# Designing a minibinder against a Ralstonia signal peptide protein

The target is a signal peptide protein from Ralstonia.

Target sequence: MKNTVIALSALLTGLFASAAHAAPDCVGTQKPFFEASEVKWEWNEGMKAYEHMVCGDAKTPGKPFVQMLKFPPNYAGKRHNHPIDRVVMVQGGKWISTTYDGPKGAAEEHVLTAGMQYYEPAYYDHSFMTGPEGAVIYVLGWSGPNTRLDPNYKHAD

Starting binder sequence: MLVSEEEAIKHGQYIIQFVARALDNGDDDAEIEKRTRVFAKVNIEDILKPKGIDAPVKVKVTSVRDEKAGEFPLVVKSKILDEVLTLLLTRPLN

Structure prediction before any mutation:
Amino acid sequence: MKNTVIALSALLTGLFASAAHAAPDCVGTQKPFFEASEVKWEWNEGMKAYEHMVCGDAKTPGKPFVQMLKFPPNYAGKRHNHPIDRVVMVQGGKWISTTYDGPKGAAEEHVLTAGMQYYEPAYYDHSFMTGPEGAVIYVLGWSGPNTRLDPNYKHAD
Amino acid sequence: MLVSEEEAIKHGQYIIQFVARALDNGDDDAEIEKRTRVFAKVNIEDILKPKGIDAPVKVKVTSVRDEKAGEFPLVVKSKILDEVLTLLLTRPLN
């Protein structure tokens, strides 16, 4: 009877290096103040943008989050929606939000710069563009998941 | 002239970069043309506003593909207050 015993397992995976998930909780935090120097931009291939979680986790249902996003110059995001309500606050650059007033509504562009903000209701279609300097925004959500859904996604009341 | 040659060149470069990003994002031609029109309008307004030109700016963007050139050239025309800026946009397919 042939028994091959592989006594090795030194498989060191990159899973232990995933430090991006280490943001503090938004609720009950013992660190109420954050310095600008604490921002650590991490590339997100799905968004093709840089991300920094100020607090919370945008992927977890029921967990609030504050997310910073840095988009490259001249970016054009596809039309989509999210299953959560969000607030978007512009820190810098030019952010052009496109809204749609229902299935046949005309597209409307809203140009935002530093200090401007808007509310994005759950399941409302939108898209966006950035200017020649890109843009930096904050996204605030009361609950994850901050998942992109196909346009005109139908949801139960 | 409302727009200097240097400003026109820079405007064209921004349009090329914007179209390239939209293509990478998978937008179809109609969406690219529409979004390019919006982007071009915003960009030109940023150029004109410091010059004290506050009139409404109308931008018309049209494109023509020439597959025979071995690249994907996109000729963009941007009309600003009866001036016509013709920009040649080329983009490798890969």

All structures and effects on binding described here are inferred by computation, and none has been measured.

## Helix 1 and the neighboring helix 2 contacts

The first mutant carries R21S, in helix 1 of the binder, where Arg21 lies against target Pro72 and Tyr75. The change is predicted to diminish binding, so the starting design remains the incumbent, the best design so far. The mutant cannot be placed reliably on the target, which suggests that this version of the interface depends on the packing of the long arginine side chain.

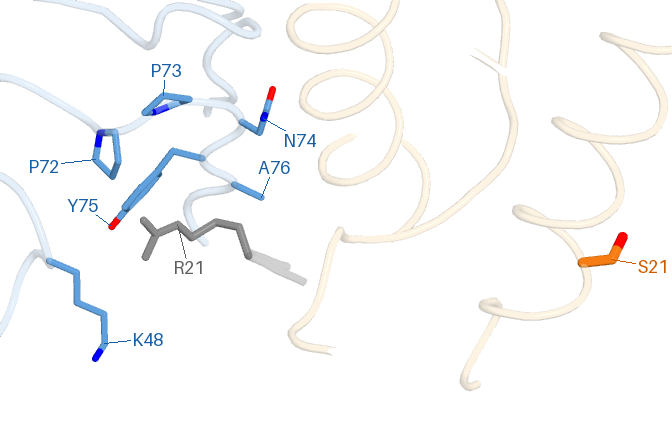
R21S overlaid on the earlier pose near target Pro72 and Tyr75, with the old side chain gray, the new one orange and target residues blue. In every panel, a dashed line is a polar contact in that particular model; the discussion ignores those that don't recur across predictions.

The next mutant combines N25D and V42W. Binder Asn25 hydrogen-bonds to the backbone of target Ala76 and touches Lys78, while Val42, in helix 2, rests against target Lys94 and Ile96. The calculation disfavors the pair and gives no dependable binding geometry. Aspartate lacks asparagine's hydrogen-bond donor and tryptophan may crowd the valine's site, so either could be responsible.

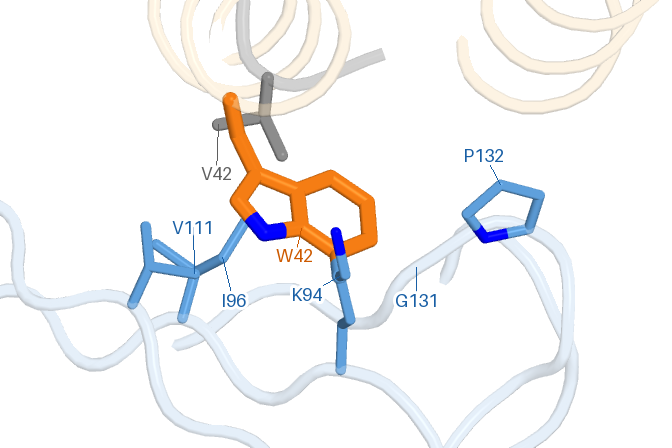
V42W beside target Lys94, Ile96 and Val111.

F18V replaces a helix 1 phenylalanine that contacts target Ala76 and Met129. This mutant is a poorer predicted binder, and its position on the target is uncertain. A short, branched valine probably cannot span the distance between those target residues.

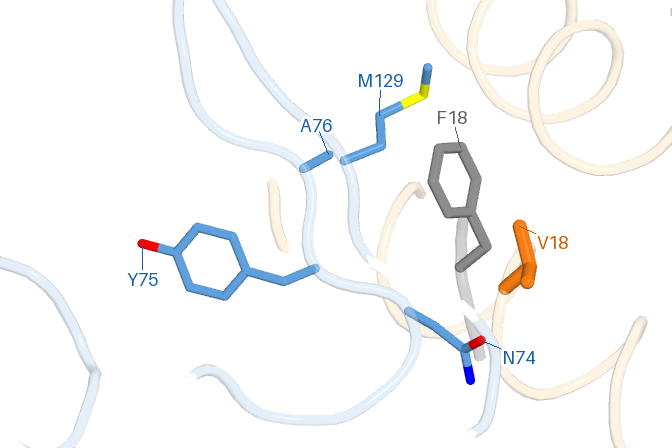
F18V overlaid on the earlier pose, with target Asn74, Tyr75, Ala76 and Met129.

R21F puts an aromatic ring in place of the arginine that meets target Pro72 and Tyr75. The modelled interface deteriorates. With no trustworthy complex to inspect, the cause is unclear, but hydrophobic bulk alone does not appear to substitute for arginine.

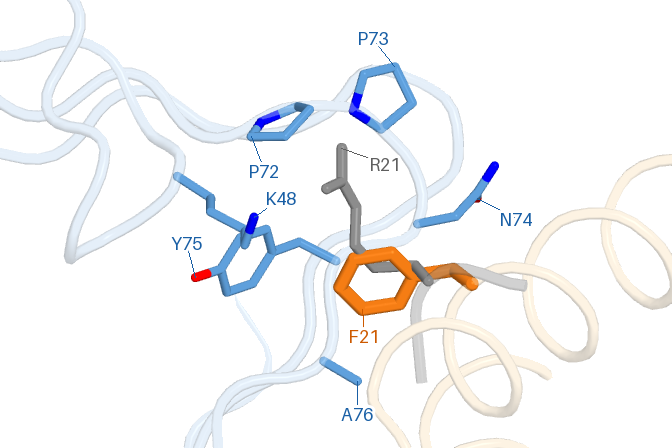
R21F superimposed on the earlier pose near target Pro72 and Tyr75.

Q17H and R35H alter both helices. Binder Gln17 hydrogen-bonds to target Asn74; binder Arg35 bonds to the backbone of target Gly77 and Phe128 and leans on Met129. Together the changes are predicted to be damaging, and no well-defined complex emerges. Histidine may lack the reach to reproduce these bonds, particularly those of arginine, although neither change is tested alone.

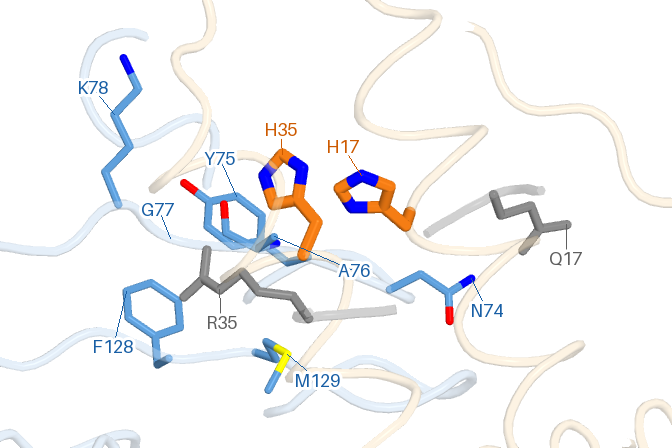
R35H and Q17H overlaid on the earlier pose, with target Asn74, Gly77, Phe128 and Met129.

## The helices around target Glu109 and the Asn74 to Lys78 loop

K34R exchanges one positive side chain for another in helix 2, where Lys34 only grazes target Ala107. It is predicted to boost binding greatly, and the mutant becomes the incumbent. Arg34 forms a salt bridge with target Glu109, plausibly because its longer side chain and broad guanidinium group meet the carboxylate more readily. Elsewhere, binder Val42 gains a backbone hydrogen bond with target Lys94 and a contact with Val111, while binder Asp46 loses its salt bridge to that lysine.

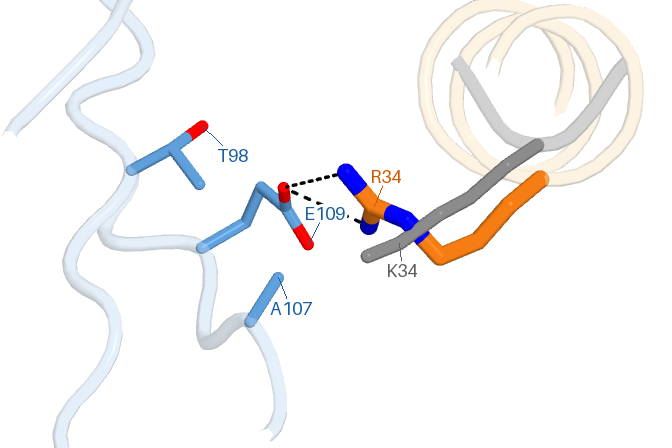
K34R with target Thr98, Ala107 and Glu109.

F18I and R21E are made together on this background. Binder Phe18 now shares a main-chain hydrogen bond with target Asn74 and nestles against Asn74, Tyr75, Ala76 and Met129; binder Arg21 touches target Lys48, Tyr75 and Ala76. The result is a far poorer predicted binder with no reliable placement. Isoleucine, like valine, branches close to the backbone and may fit badly, but the charge reversal at position 21 could also be to blame.

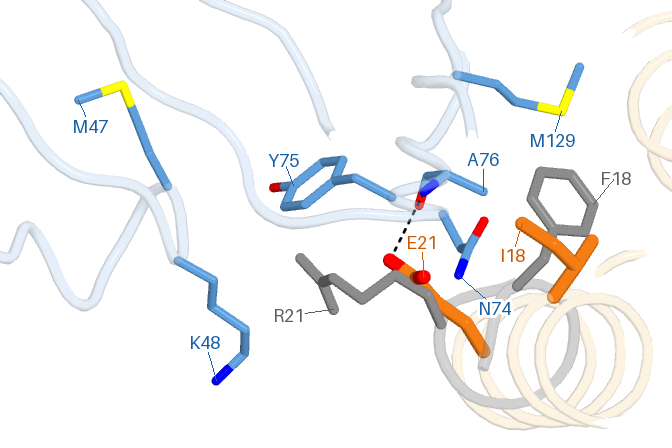
F18I and R21E near target Lys48, Tyr75, Ala76 and Met129.

R21S is now tried in the presence of Arg34, removing the arginine that lies along target Lys48, Tyr75 and Ala76. The modelled interface improves, and the change is carried forward. Ser21 keeps a contact with target Tyr75 and hydrogen-bonds to the Ala76 backbone, and binder Arg35 also comes to rest on that alanine. The same change is disfavored in the starting design. One interpretation is that, once Arg34 secures the complex, a small polar residue close to the loop becomes more useful than a long one.

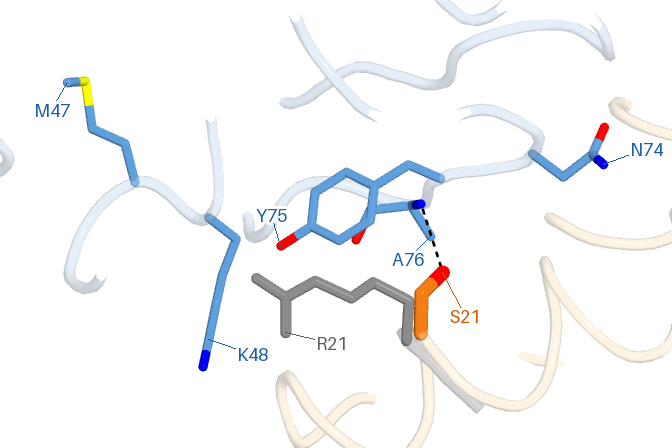
R21S beside target Lys48, Tyr75 and Ala76.

F18M substitutes a flexible side chain for the ring that meets target Asn74, Tyr75, Ala76 and Met129. It is predicted to be tolerated without benefit, so the incumbent keeps Phe18. Met18 preserves the main-chain bond and the packing, except against Tyr75. Binder Gln17, Ser21 and Glu31 gain contacts with target Asn74, Ala76 and Tyr100, respectively, while binder Asn43 leaves target Pro132. Hydrophobic reach seems to matter more here than aromaticity.

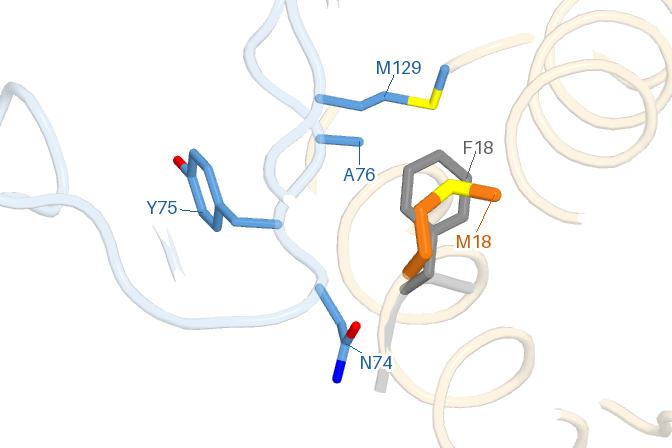
F18M among target Asn74, Tyr75, Ala76 and Met129.

In helix 2, F39S replaces a ring that rests against target Asn74. The calculation strongly disfavors it. Ser39 makes no lasting contact with the target, and the binder shifts position. Phenylalanine may support the arrangement of the helices as well as touching the target, which would explain so large an effect from so modest a contact.

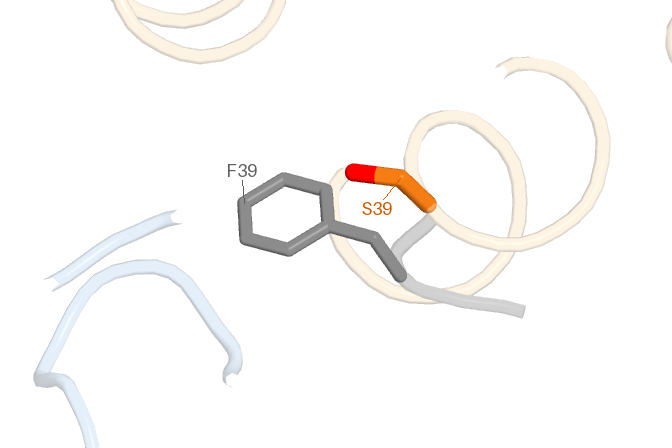
F39S with the old binder overlaid on the new pose and no target residue near enough to draw.

N25Y and R35W introduce aromatic side chains at polar positions. Binder Asn25 hydrogen-bonds to target Tyr75 and the Ala76 backbone and touches Lys78. Binder Arg35 bonds to the backbone of target Gly77 and Phe128 while lying against Ala76 and Met129. The pair is predicted to diminish binding sharply, and no credible complex results. Rigid rings probably cannot reproduce these bonds to the target backbone, though the separate cost of each change is unknown.

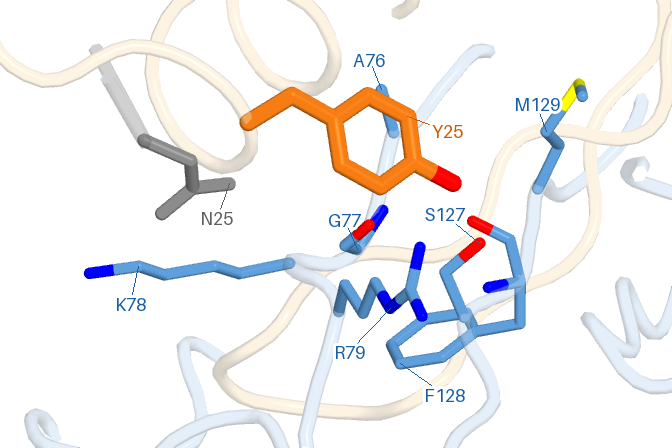
N25Y overlaid on the earlier pose near target Ala76, Gly77 and Lys78.

V38W enlarges a helix 2 residue that sits against target Glu109 and Met129. The modelled interface deteriorates. Trp38 retains only the Glu109 contact, and binder Phe18 loses its main-chain bond to target Asn74, although binder Gln17 gains packing there. The indole may be too large to let the helices settle closely onto the target.

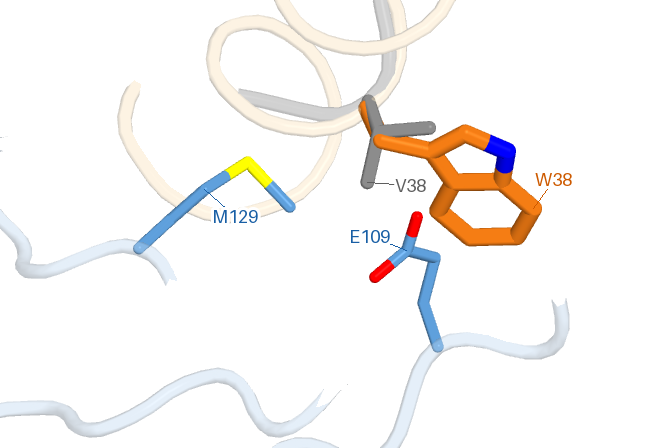
V38W with target Glu109 and Met129.

## Helix 1, strand 3 and the target's N-terminal segment

Y14N and R91V come as a pair. Tyr14, in helix 1, touches target Asn74 and Pro132, whereas Arg91, in binder strand 3, has no persistent target contact. The combination is predicted to be advantageous, and both changes enter the incumbent. Asn14 keeps the tyrosine's partners and adds a hydrogen bond to Asn74, while Val91 still has no steady partner on the target. Binder Ile9 also gains contact with target Ile6, and binder Ile16 with target Leu8 and Ser9. The new hydrogen bond is a plausible contributor, but so is valine's preference for a strand conformation, and the two cannot be separated.

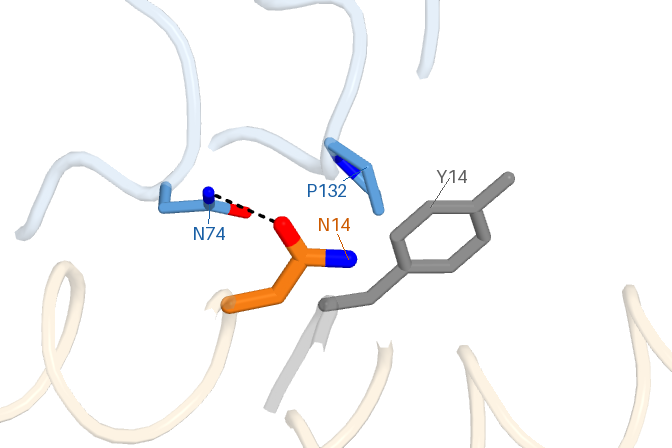
Y14N near target Asn74 and Pro132, with the old binder overlaid on the new pose.

T90I alters a strand 3 residue whose backbone pairs with that of target Leu8. Predicted binding is essentially unchanged, and Thr90 stays. Ile90 keeps the hydrogen bond and adds a contact with target Ser9. Both side chains are branched and suit a strand, so they probably support the pairing equally well.

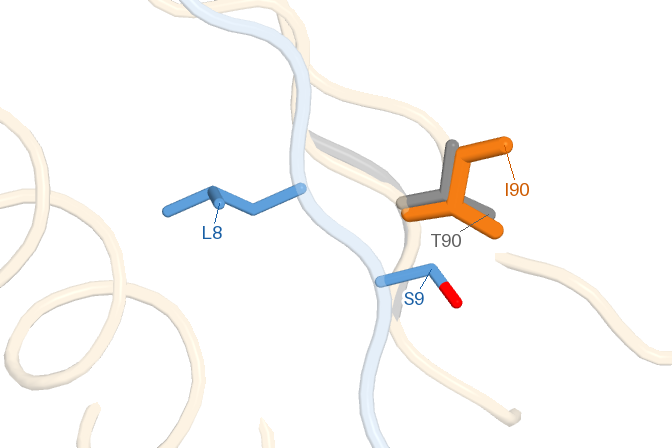
T90I alongside target Leu8 and Ser9.

F18Y and N25W return to helix 1. Binder Phe18 has its main-chain bond to target Asn74 and contacts Asn74 through Ala76 and Met129; binder Asn25 now bonds to the backbone of target Ala76 and Gly77 and touches Lys78. This mutant is a poorer predicted binder. Tyr18 keeps the packing but loses the main-chain bond. Trp25 reaches target Met47, Lys48 and Tyr75 but gives up the Gly77 bond, and binder Arg35 loses contact with target Ala76. Added surface apparently fails to compensate for lost hydrogen bonds, though neither change can be singled out.

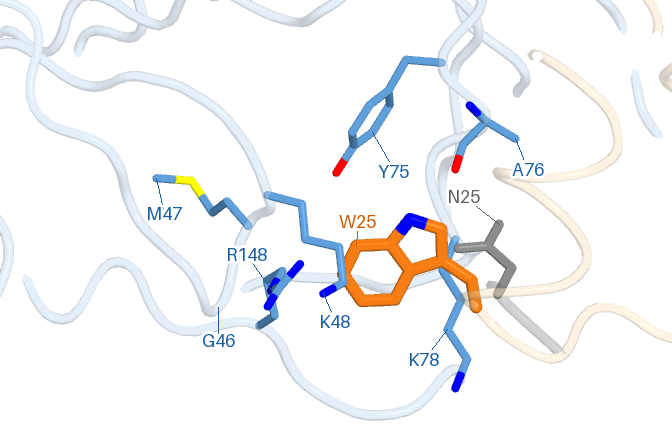
N25W among target Met47, Lys48, Tyr75, Ala76 and Lys78.

H11L changes a helix 1 residue with no sustained target contact. The calculation is indifferent to it, and the incumbent stands. Leu11 also stays clear of the target. Binder Ile9 and Ile16 lose their contacts with target Ile6, Leu8 and Ser9, which suggests that this packing contributes little.

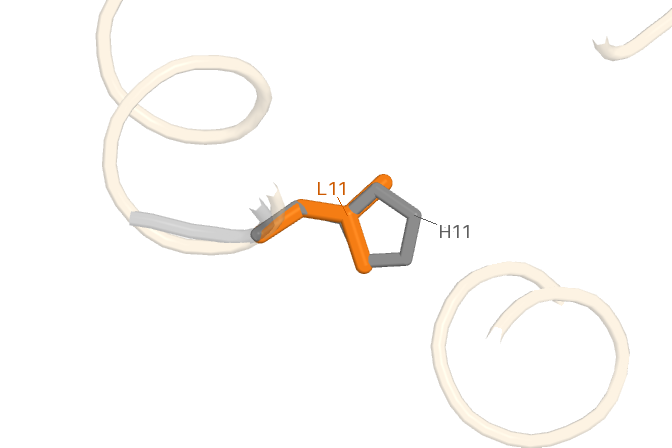
H11L, with no target residue close enough to be shown.

The next mutant pairs A20Y in helix 1 with E83L in strand 3. Binder Ala20 just brushes target Leu12, and binder Glu83 lies against target Lys2. The changes are predicted to be tolerated, but bring no gain and are not kept. Neither new side chain holds a target contact, and the same Ile9 and Ile16 packing disappears. These interactions appear to be peripheral.

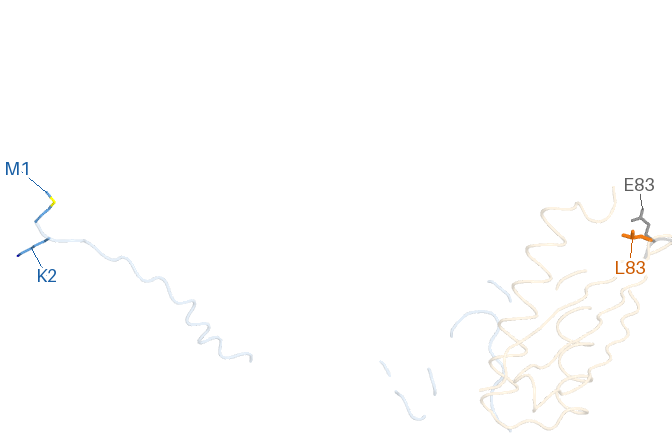
E83L near target Met1 and Lys2.

L88Y replaces a strand 3 leucine that touches target Val5 and Ala7 and pairs through its backbone with Ile6 and Leu8. Predicted binding stays about level, so Leu88 is retained. Tyr88 has no stable target contact, and binder Thr86 loses its packing against target Val5. The contacts do not explain why these losses cost so little; perhaps the helices supply most of the predicted binding.

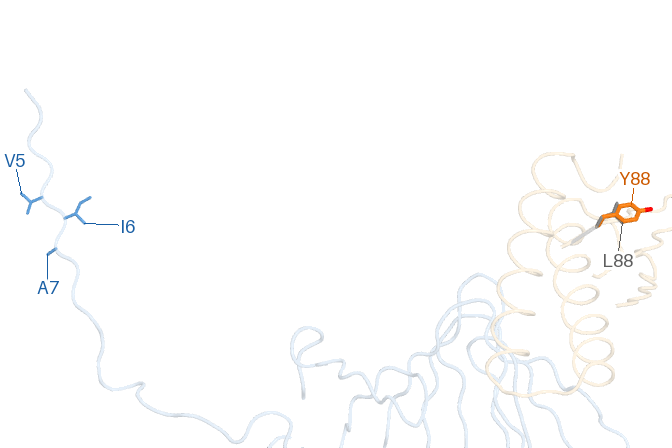
L88Y beside target Val5, Ile6 and Ala7.

## The whole interface

The best design of the series carries Y14N, R21S, K34R and R91V. It is a far better predicted binder than the starting design, and its interface is modelled with confidence.

Final binder sequence: MLVSEEEAIKHGQNIIQFVASALDNGDDDAEIERRTRVFAKVNIEDILKPKGIDAPVKVKVTSVRDEKAGEFPLVVKSKILDEVLTLLLTVPLN

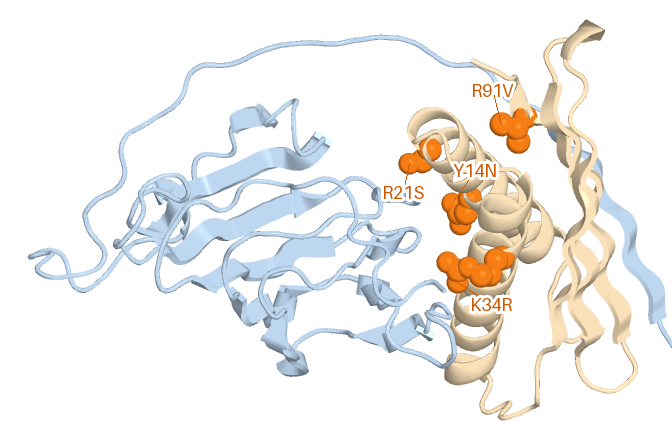
The final complex, with the target pale blue, the binder pale orange and side chains that differ from the start as orange spheres.

The predictions favor a binder whose helices engage the target's Asn74 to Lys78 loop and the strand surface around Glu109 and Met129. In helix 2, the clearest preference is for arginine at position 34, within reach of target Glu109. The calculation also favors phenylalanine over serine at 39 and compact valine over tryptophan at 38. In helix 1, position 18 suits a long hydrophobic side chain, phenylalanine or methionine, while serine is favored at 21 only in the background containing Arg34.

Paired changes give less direct support for hydrogen-bonding side chains at binder Asn14, Asn25 and Arg35, and for a small hydrophobic residue at 42. Strand 3 pairs with the target's N-terminal strand in the model, but predicted binding responds little to the changes at binder positions 83, 88 and 90. The predictions argue against branching near the backbone at 18, stripping away the ring at 39, and adding aromatic bulk at the expense of hydrogen bonds to the backbone of the target loop.